Mutating a nanobody against a Nevskia VapC toxin

The target was a type II toxin-antitoxin system VapC family toxin from Nevskia: MLYFDTSFLLPYFTTEASSTAVETFFSRHDFESFTISQWTATEFHSAISFKIRSGQLAAAMHDAILERFATARAETFLVVLPTAADFELAGGLLRDWKSGLRSGDALHLAIARNREATLVTLDKTLLKVARSLKIAHKTLPGS

The starting nanobody, numbered sequentially along the chain, was: QVQLVESGGGLVQPGRSLRLSCAASGYIRIGFTVAWYRQAPGKQRELVASISYVGFTDYADSVKGRFTISRDNGKNTVYLQMNSLKPEDTAVYYCNVPSLDYWGQGTQVTVSS

All structures and binding outcomes here were computed, and none was measured in an experiment.

The first candidate was Ile30→Asn in the binder's CDR1, where isoleucine had packed against the target's Tyr12, Phe26 and Phe34. Built from the starting design, this variant was predicted to be the far weaker binder. It had no reliable bound pose, probably because a polar amide was a poor partner for that cluster of aromatic rings. The starting design remained the running best.

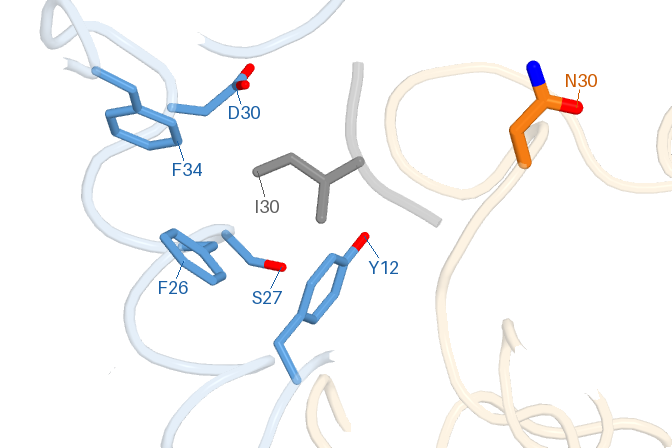
Ile30→Asn overlaid on the earlier pose, with the old side chain gray, the new one orange, and target Tyr12, Phe26 and Phe34 blue. Dashes in these pictures mark polar contacts in a single prediction; some don't hold up in repeat predictions, and the text doesn't count them.

Val54→Ile + Phe56→Met changed CDR2. Val54 had rested on target Phe13, Ala64, Ile65 and Arg68, and Phe56 on target Thr14, Thr15, Leu57, Met61 and Ile65. The model said the pair weakened the interface greatly, and it could not place the binder with confidence. Both replacements were hydrophobic, which suggested that shape mattered too, though neither could be blamed individually.

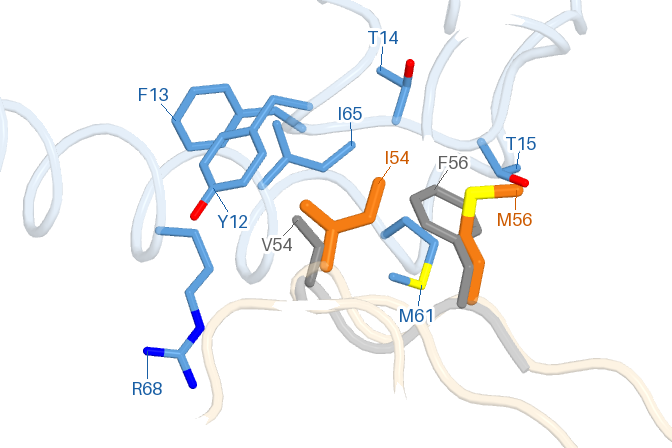
Val54→Ile + Phe56→Met overlaid on the earlier pose, beside target Phe13, Met61 and Ile65.

Phe32→Met replaced a CDR1 ring that only grazed target Glu23. With this mutation, predicted binding weakened sharply, and no dependable pose emerged. So faint a contact did not explain the loss. Perhaps flexible methionine supported the loop's conformation less well.

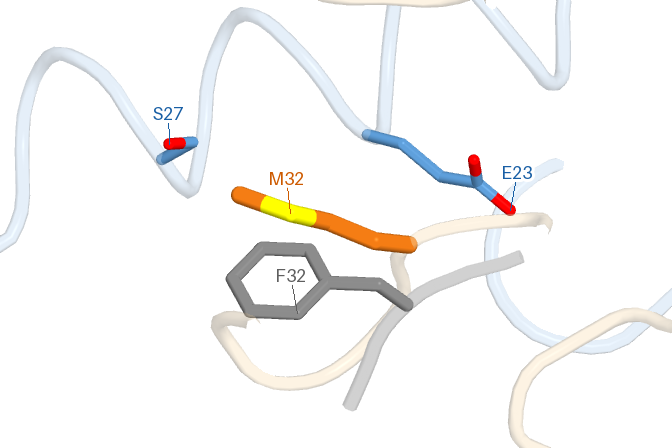
Phe32→Met near target Glu23 and Ser27.

Next came Thr33→Ala + Tyr53→Phe. In CDR1, Thr33 had hydrogen-bonded to target Glu23 through both side chain and backbone, while Tyr53 in CDR2 lay against target Tyr12, Phe13 and Arg68. My reading of the prediction was that the pair weakened binding severely. The pose became uncertain. Each mutation removed a hydroxyl, and losing the one bonded to Glu23 was a plausible cause, but the two effects were not separated.

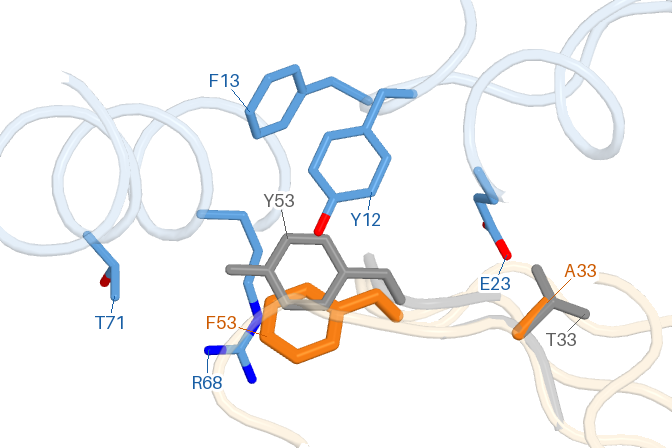
Thr33→Ala + Tyr53→Phe overlaid on the earlier pose, with target Tyr12, Phe13, Glu23 and Arg68.

Phe56→Glu changed the CDR2 ring that sat among target Thr14, Thr15, Leu57, Met61 and Ile65. Introduced into the running best, it produced a large loss in predicted binding. No convincing complex was found. A carboxylate is costly to strip of water, and this largely nonpolar patch probably offered little in return.

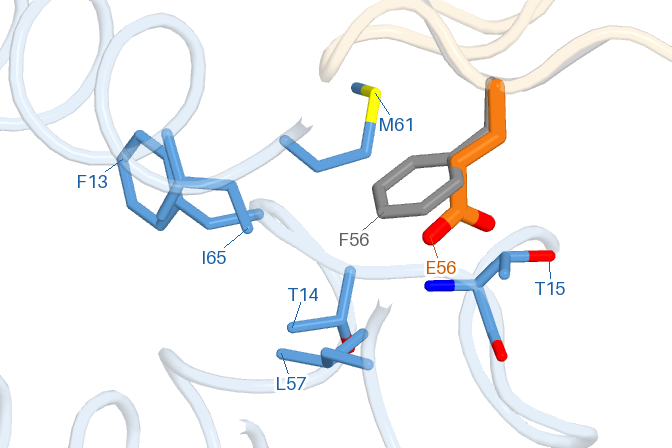
Phe56→Glu overlaid on the earlier pose, among target Leu57, Met61 and Ile65.

Gly55→Ala added a methyl group to a CDR2 residue that just brushed target Met61. Computed affinity, with the running best as reference, decreased steeply. There was no trustworthy pose to inspect, and the old contact explained little. Glycine can adopt backbone angles that strain alanine, so the loop may have needed it to position its neighbours Val54 and Phe56.

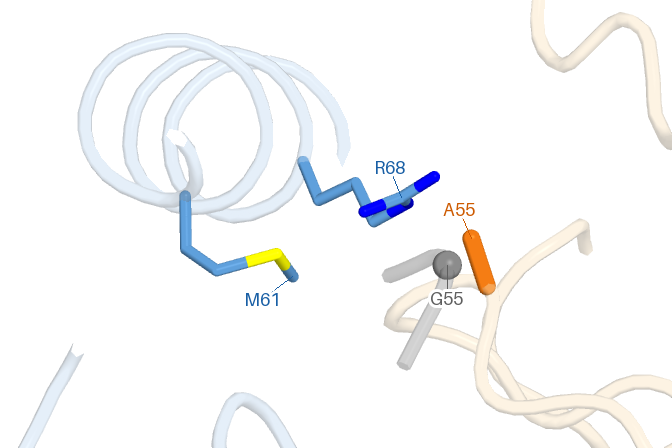
Gly55→Ala near target Met61 and Arg68.

The Thr33→Lys variant put a long, positive side chain where the binder's threonine had hydrogen-bonded to target Glu23. It was predicted to be much the weaker binder. A salt bridge might have seemed possible, but the model settled on no clear pose. I inferred that a short hydrogen-bond donor at the proper distance mattered more than an opposite charge.

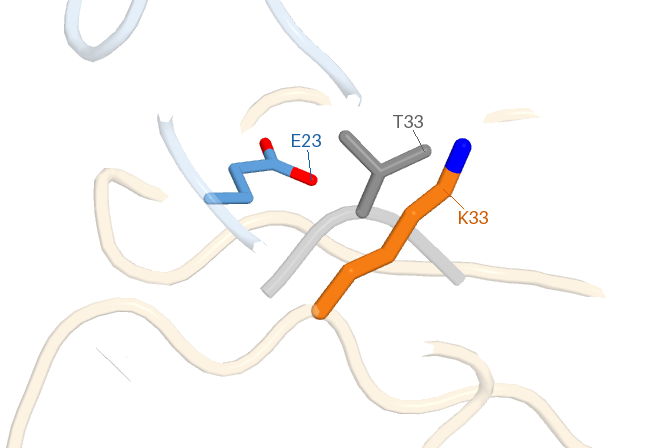
Thr33→Lys beside target Glu23.

Ser99→Leu altered CDR3, where serine had nestled against target Glu23 and Thr24 and used its backbone to hydrogen-bond to Thr24. The model said this weakened the interface drastically, leaving the binder's placement unresolved. Leucine could in principle make the same backbone bond, but its bulk may have kept the loop too far from the target helix.

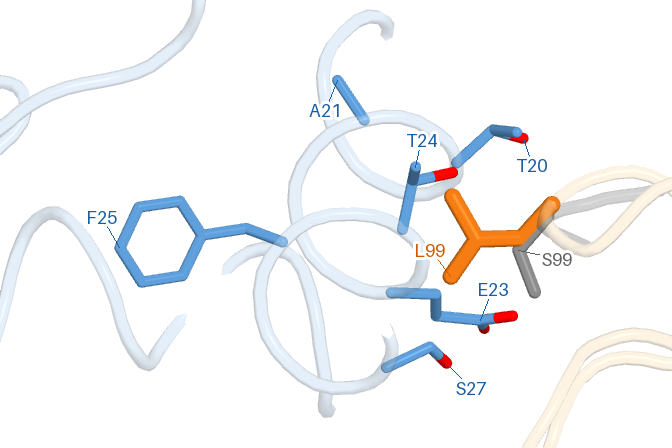
Ser99→Leu overlaid on the earlier pose, along target Thr20, Glu23, Thr24 and Ser27.

Ile30→Val trimmed one carbon from the binder side chain touching target Tyr12, Phe26 and Phe34. With valine, predicted binding held about steady. The shorter residue kept only its packing with Phe26. Set beside the asparagine result, this suggested that staying hydrophobic mattered more here than keeping every contact. With no clear gain, the starting design stayed the running best.

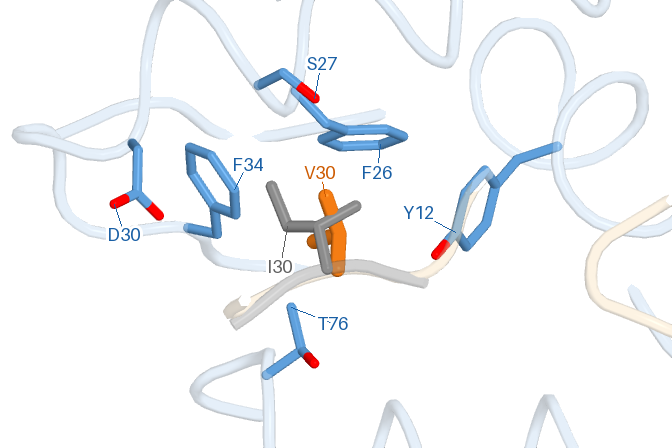
Ile30→Val with target Tyr12, Phe26 and Phe34.

Phe56→Leu + Leu100→Met changed both the CDR2 ring on the patch around target Met61 and a CDR3 residue resting on target Ser27. Going by the prediction, my guess was that the pair weakened binding, and it was not kept. The new contacts could not be assigned reliably. Leucine may have covered the patch less fully than phenylalanine, although Met100 could also have contributed.

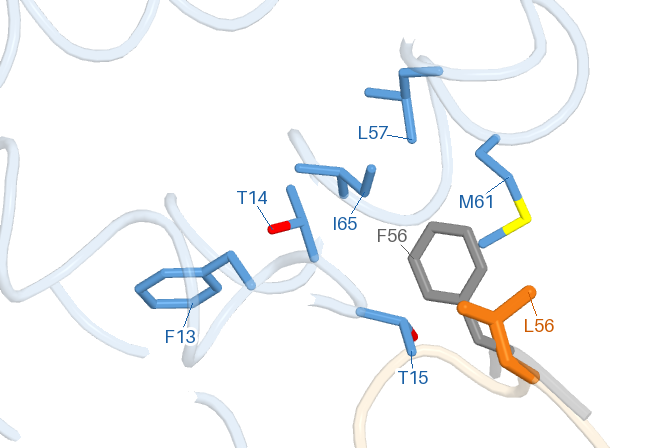
Phe56→Leu among target Thr14, Thr15, Leu57, Met61 and Ile65.

Tyr53→Leu put an aliphatic side chain where the binder's ring had met target Tyr12, Phe13 and Arg68. In the running best, it produced a heavy loss in modelled binding, with no well-defined pose. Leucine offered neither a flat face nor a polar group, and this site may have needed at least one of them.

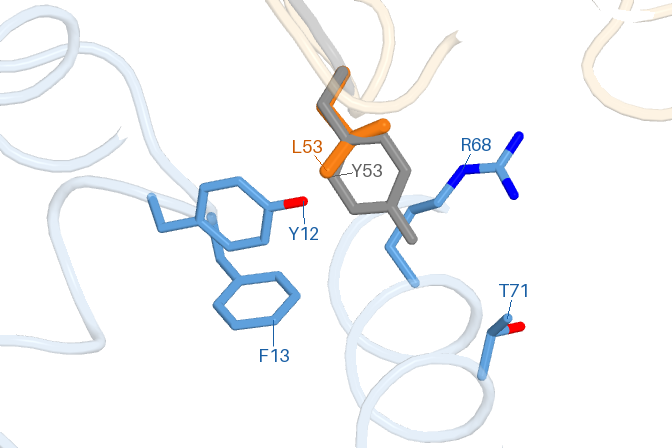
Tyr53→Leu overlaid on the earlier pose, near target Tyr12, Phe13 and Arg68.

Phe56→Val shrank the binder residue that reached from target Thr14 and Thr15 across to Leu57, Met61 and Ile65. Expected affinity fell far below that of the running best, and the binder found no consistent seat. Valine was probably too short to span the patch. Every candidate lacking this ring had fared worse, which fitted a need for a broad nonpolar surface.

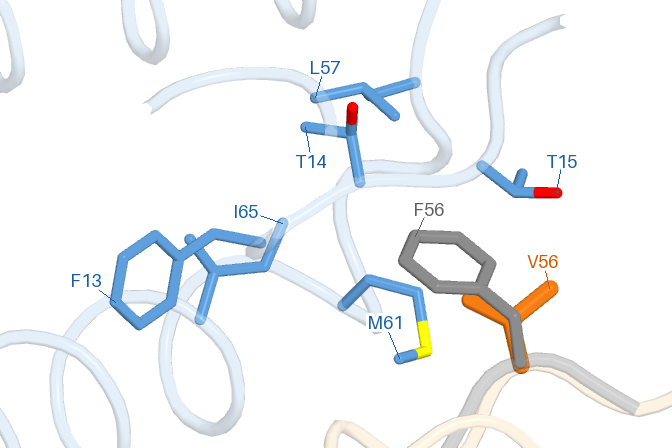
Phe56→Val overlaid on the earlier pose, facing target Thr14, Leu57, Met61 and Ile65.

The Tyr53→Asn variant swapped the CDR2 ring against target Tyr12, Phe13 and Arg68 for a small amide. It was predicted to be the stronger binder and became the running best. Asn53 still packed against Tyr12 and now hydrogen-bonded to that residue's backbone, while its own backbone bonded to target Arg68. Since similarly sized leucine had done badly, the gain probably came from polar bonding rather than from smaller size alone.

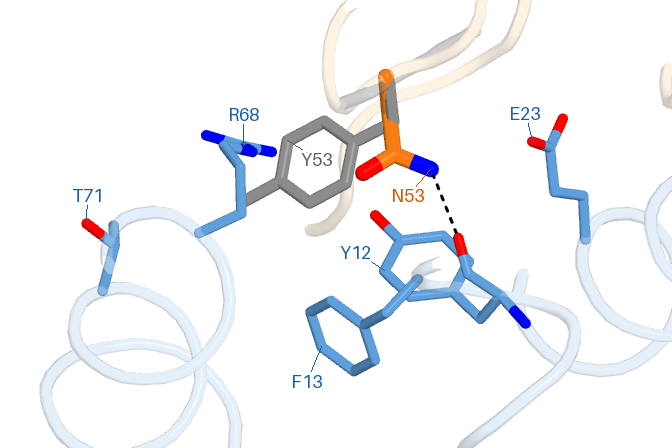
Tyr53→Asn with target Tyr12, Phe13 and Arg68.

Arg29→His was made with Asn53 in place. This CDR1 arginine had formed a salt bridge with target Asp30, hydrogen-bonded to the backbones of target Asp30 and Glu32, and leaned on Asp30 and Phe34. Its own backbone bonded to target Thr76. The model said histidine weakened the interface greatly, and it offered no credible pose. Being shorter and mostly uncharged, histidine probably could not reproduce that network.

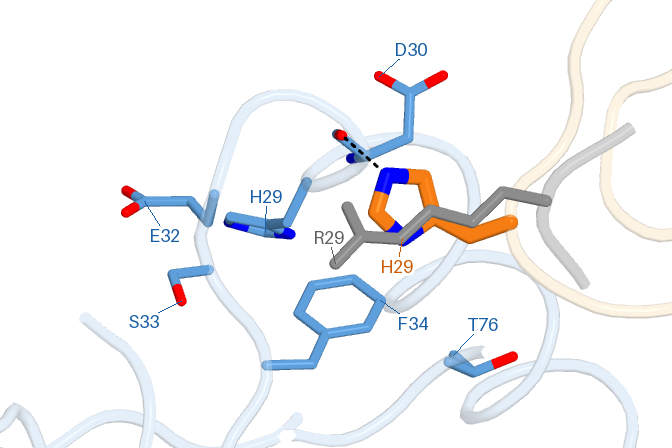
Arg29→His near target Asp30, Glu32, Phe34 and Thr76.

Ile30→Leu moved the branch point of a binder side chain that, in the running best, touched target Tyr12, Phe26 and Thr76. With leucine, predicted binding improved, and the mutation was carried forward. Leu30 kept those partners and also reached target Phe34. Nearby, binder Ile28 gained packing against target Asp30, and the backbone of binder Arg29 switched its hydrogen bond from target Thr76 to Asp30. Leucine seemed to fit the aromatic cluster better and let the loop settle differently.

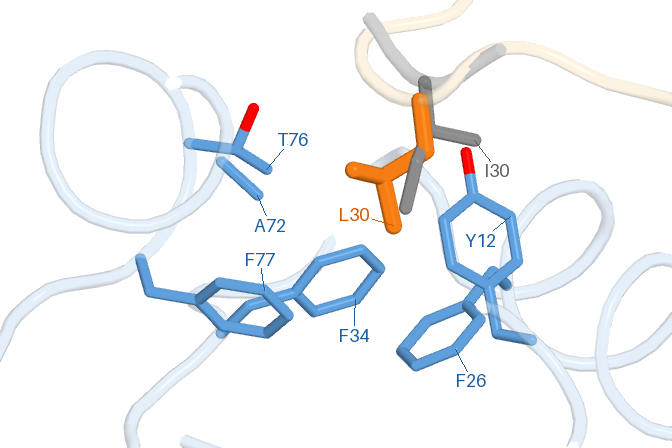
Ile30→Leu among target Tyr12, Phe26, Phe34 and Thr76.

Ser52→Asn lengthened a CDR2 residue that had no lasting contact with the target. From the prediction, I took it to weaken binding, so the running best kept its serine. Asn52 did make a hydrogen bond to the backbone of target Thr14, and the contacts therefore did not explain the loss. The cost of desolvating or accommodating the amide may have outweighed the bond.

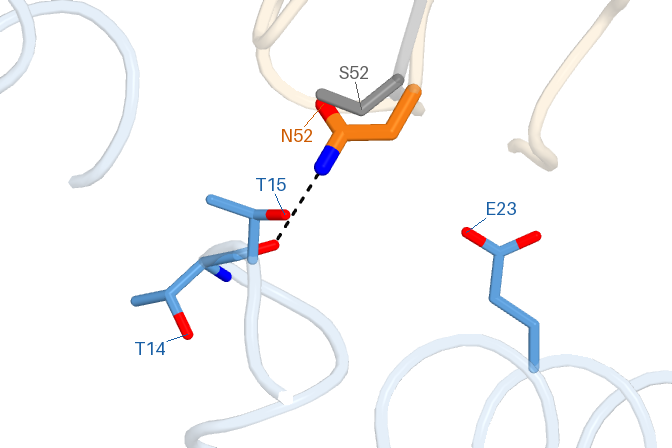
Ser52→Asn beside target Thr14 and Thr15.

Phe32→Leu + Ser52→Asn paired that mutation of the non-contacting serine with replacement of the CDR1 ring that skimmed target Glu23. Introduced into the running best, the pair produced a gain in predicted binding, and both were kept. Leu32 packed against Glu23, and Asn52 again bonded to the backbone of target Thr14. Because Asn52 alone had hurt, Leu32 evidently made the difference, perhaps because its compact, branched shape sat better than phenylalanine or the earlier methionine. Leu32 was never tried alone, so whether Asn52 helped in its presence remained unknown.

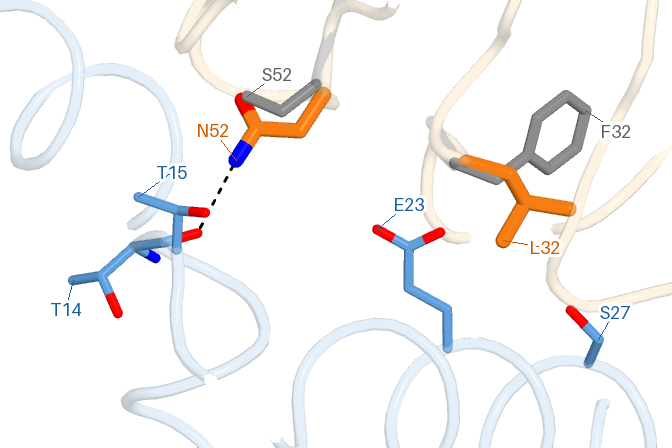
Phe32→Leu + Ser52→Asn with target Thr14, Thr15, Glu23 and Ser27.

Arg29→Leu + Gly31→Trp changed two CDR1 residues. Arg29 had held its salt bridge and hydrogen bonds around target Asp30 and Glu32 while touching Phe34 and Thr76, and the Gly31 backbone had bonded to target Tyr12. Computed affinity decreased greatly relative to the running best, and neither mutation was kept. The bound arrangement was unclear. Losing the arginine network or forcing an indole into a glycine's space could each have been responsible.

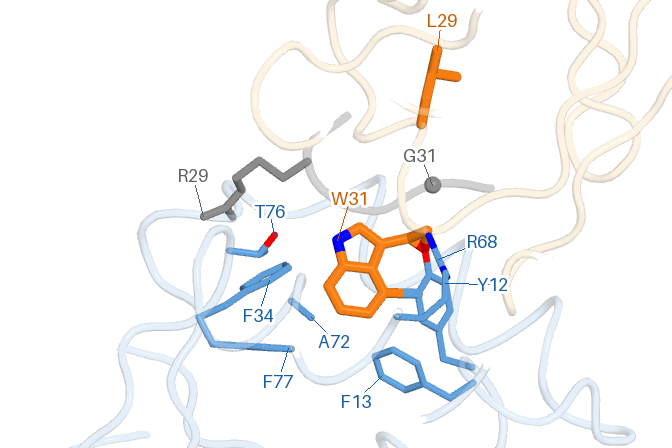
Arg29→Leu + Gly31→Trp near target Tyr12, Phe34 and Thr76.

The best design overall carried Ile30→Leu + Phe32→Leu + Ser52→Asn + Tyr53→Asn. It was predicted to bind far better than the start, although its modelled interface was only moderately confident.

Its sequence was: QVQLVESGGGLVQPGRSLRLSCAASGYIRLGLTVAWYRQAPGKQRELVASINNVGFTDYADSVKGRFTISRDNGKNTVYLQMNSLKPEDTAVYYCNVPSLDYWGQGTQVTVSS

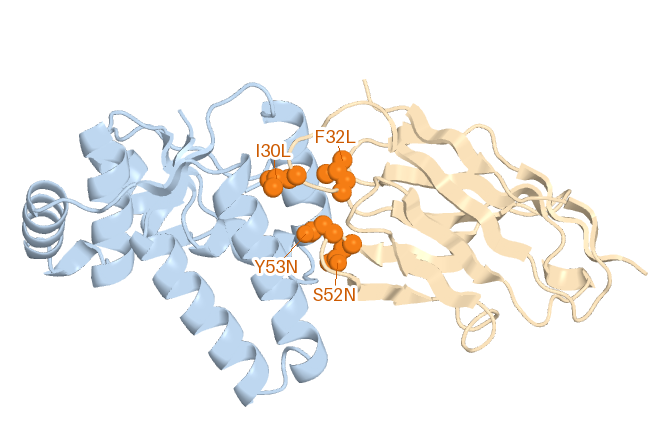
The whole final complex, with the target pale blue, the binder pale orange, and side chains that differ from the start as orange spheres.

In the binder's CDR1, the predictions favored arginine at 29 to engage the target loop at Asp30 and Glu32, and a hydrophobic residue at 30, with leucine the best tried, against target Tyr12, Phe26 and Phe34. Binder Gly31 supplied a backbone bond to target Tyr12, though it was never varied alone. Target Glu23 was best served by packing from binder Leu32 and hydrogen bonds from binder Thr33.

In CDR2, they favored a small amide at 53 to bond with the backbone of target Tyr12, followed by binder Val54, Gly55 and Phe56 over the mostly nonpolar surface around target Phe13, Met61 and Ile65. Binder Asn52 was supported only alongside Leu32. In CDR3, the preferred design kept small Ser99 close to target Glu23 and Thr24, with binder Leu100 on target Ser27.

The changes to avoid, by these predictions, were a polar residue at binder position 30, a charged or small one at 56, histidine at 29, methionine at 32, lysine at 33, leucine at 53, and extra bulk at 55 or 99. Overall, the predictions favored closely fitted hydrophobic side chains together with polar groups able to reach the target's backbone, though a new hydrogen bond alone did not guarantee a gain.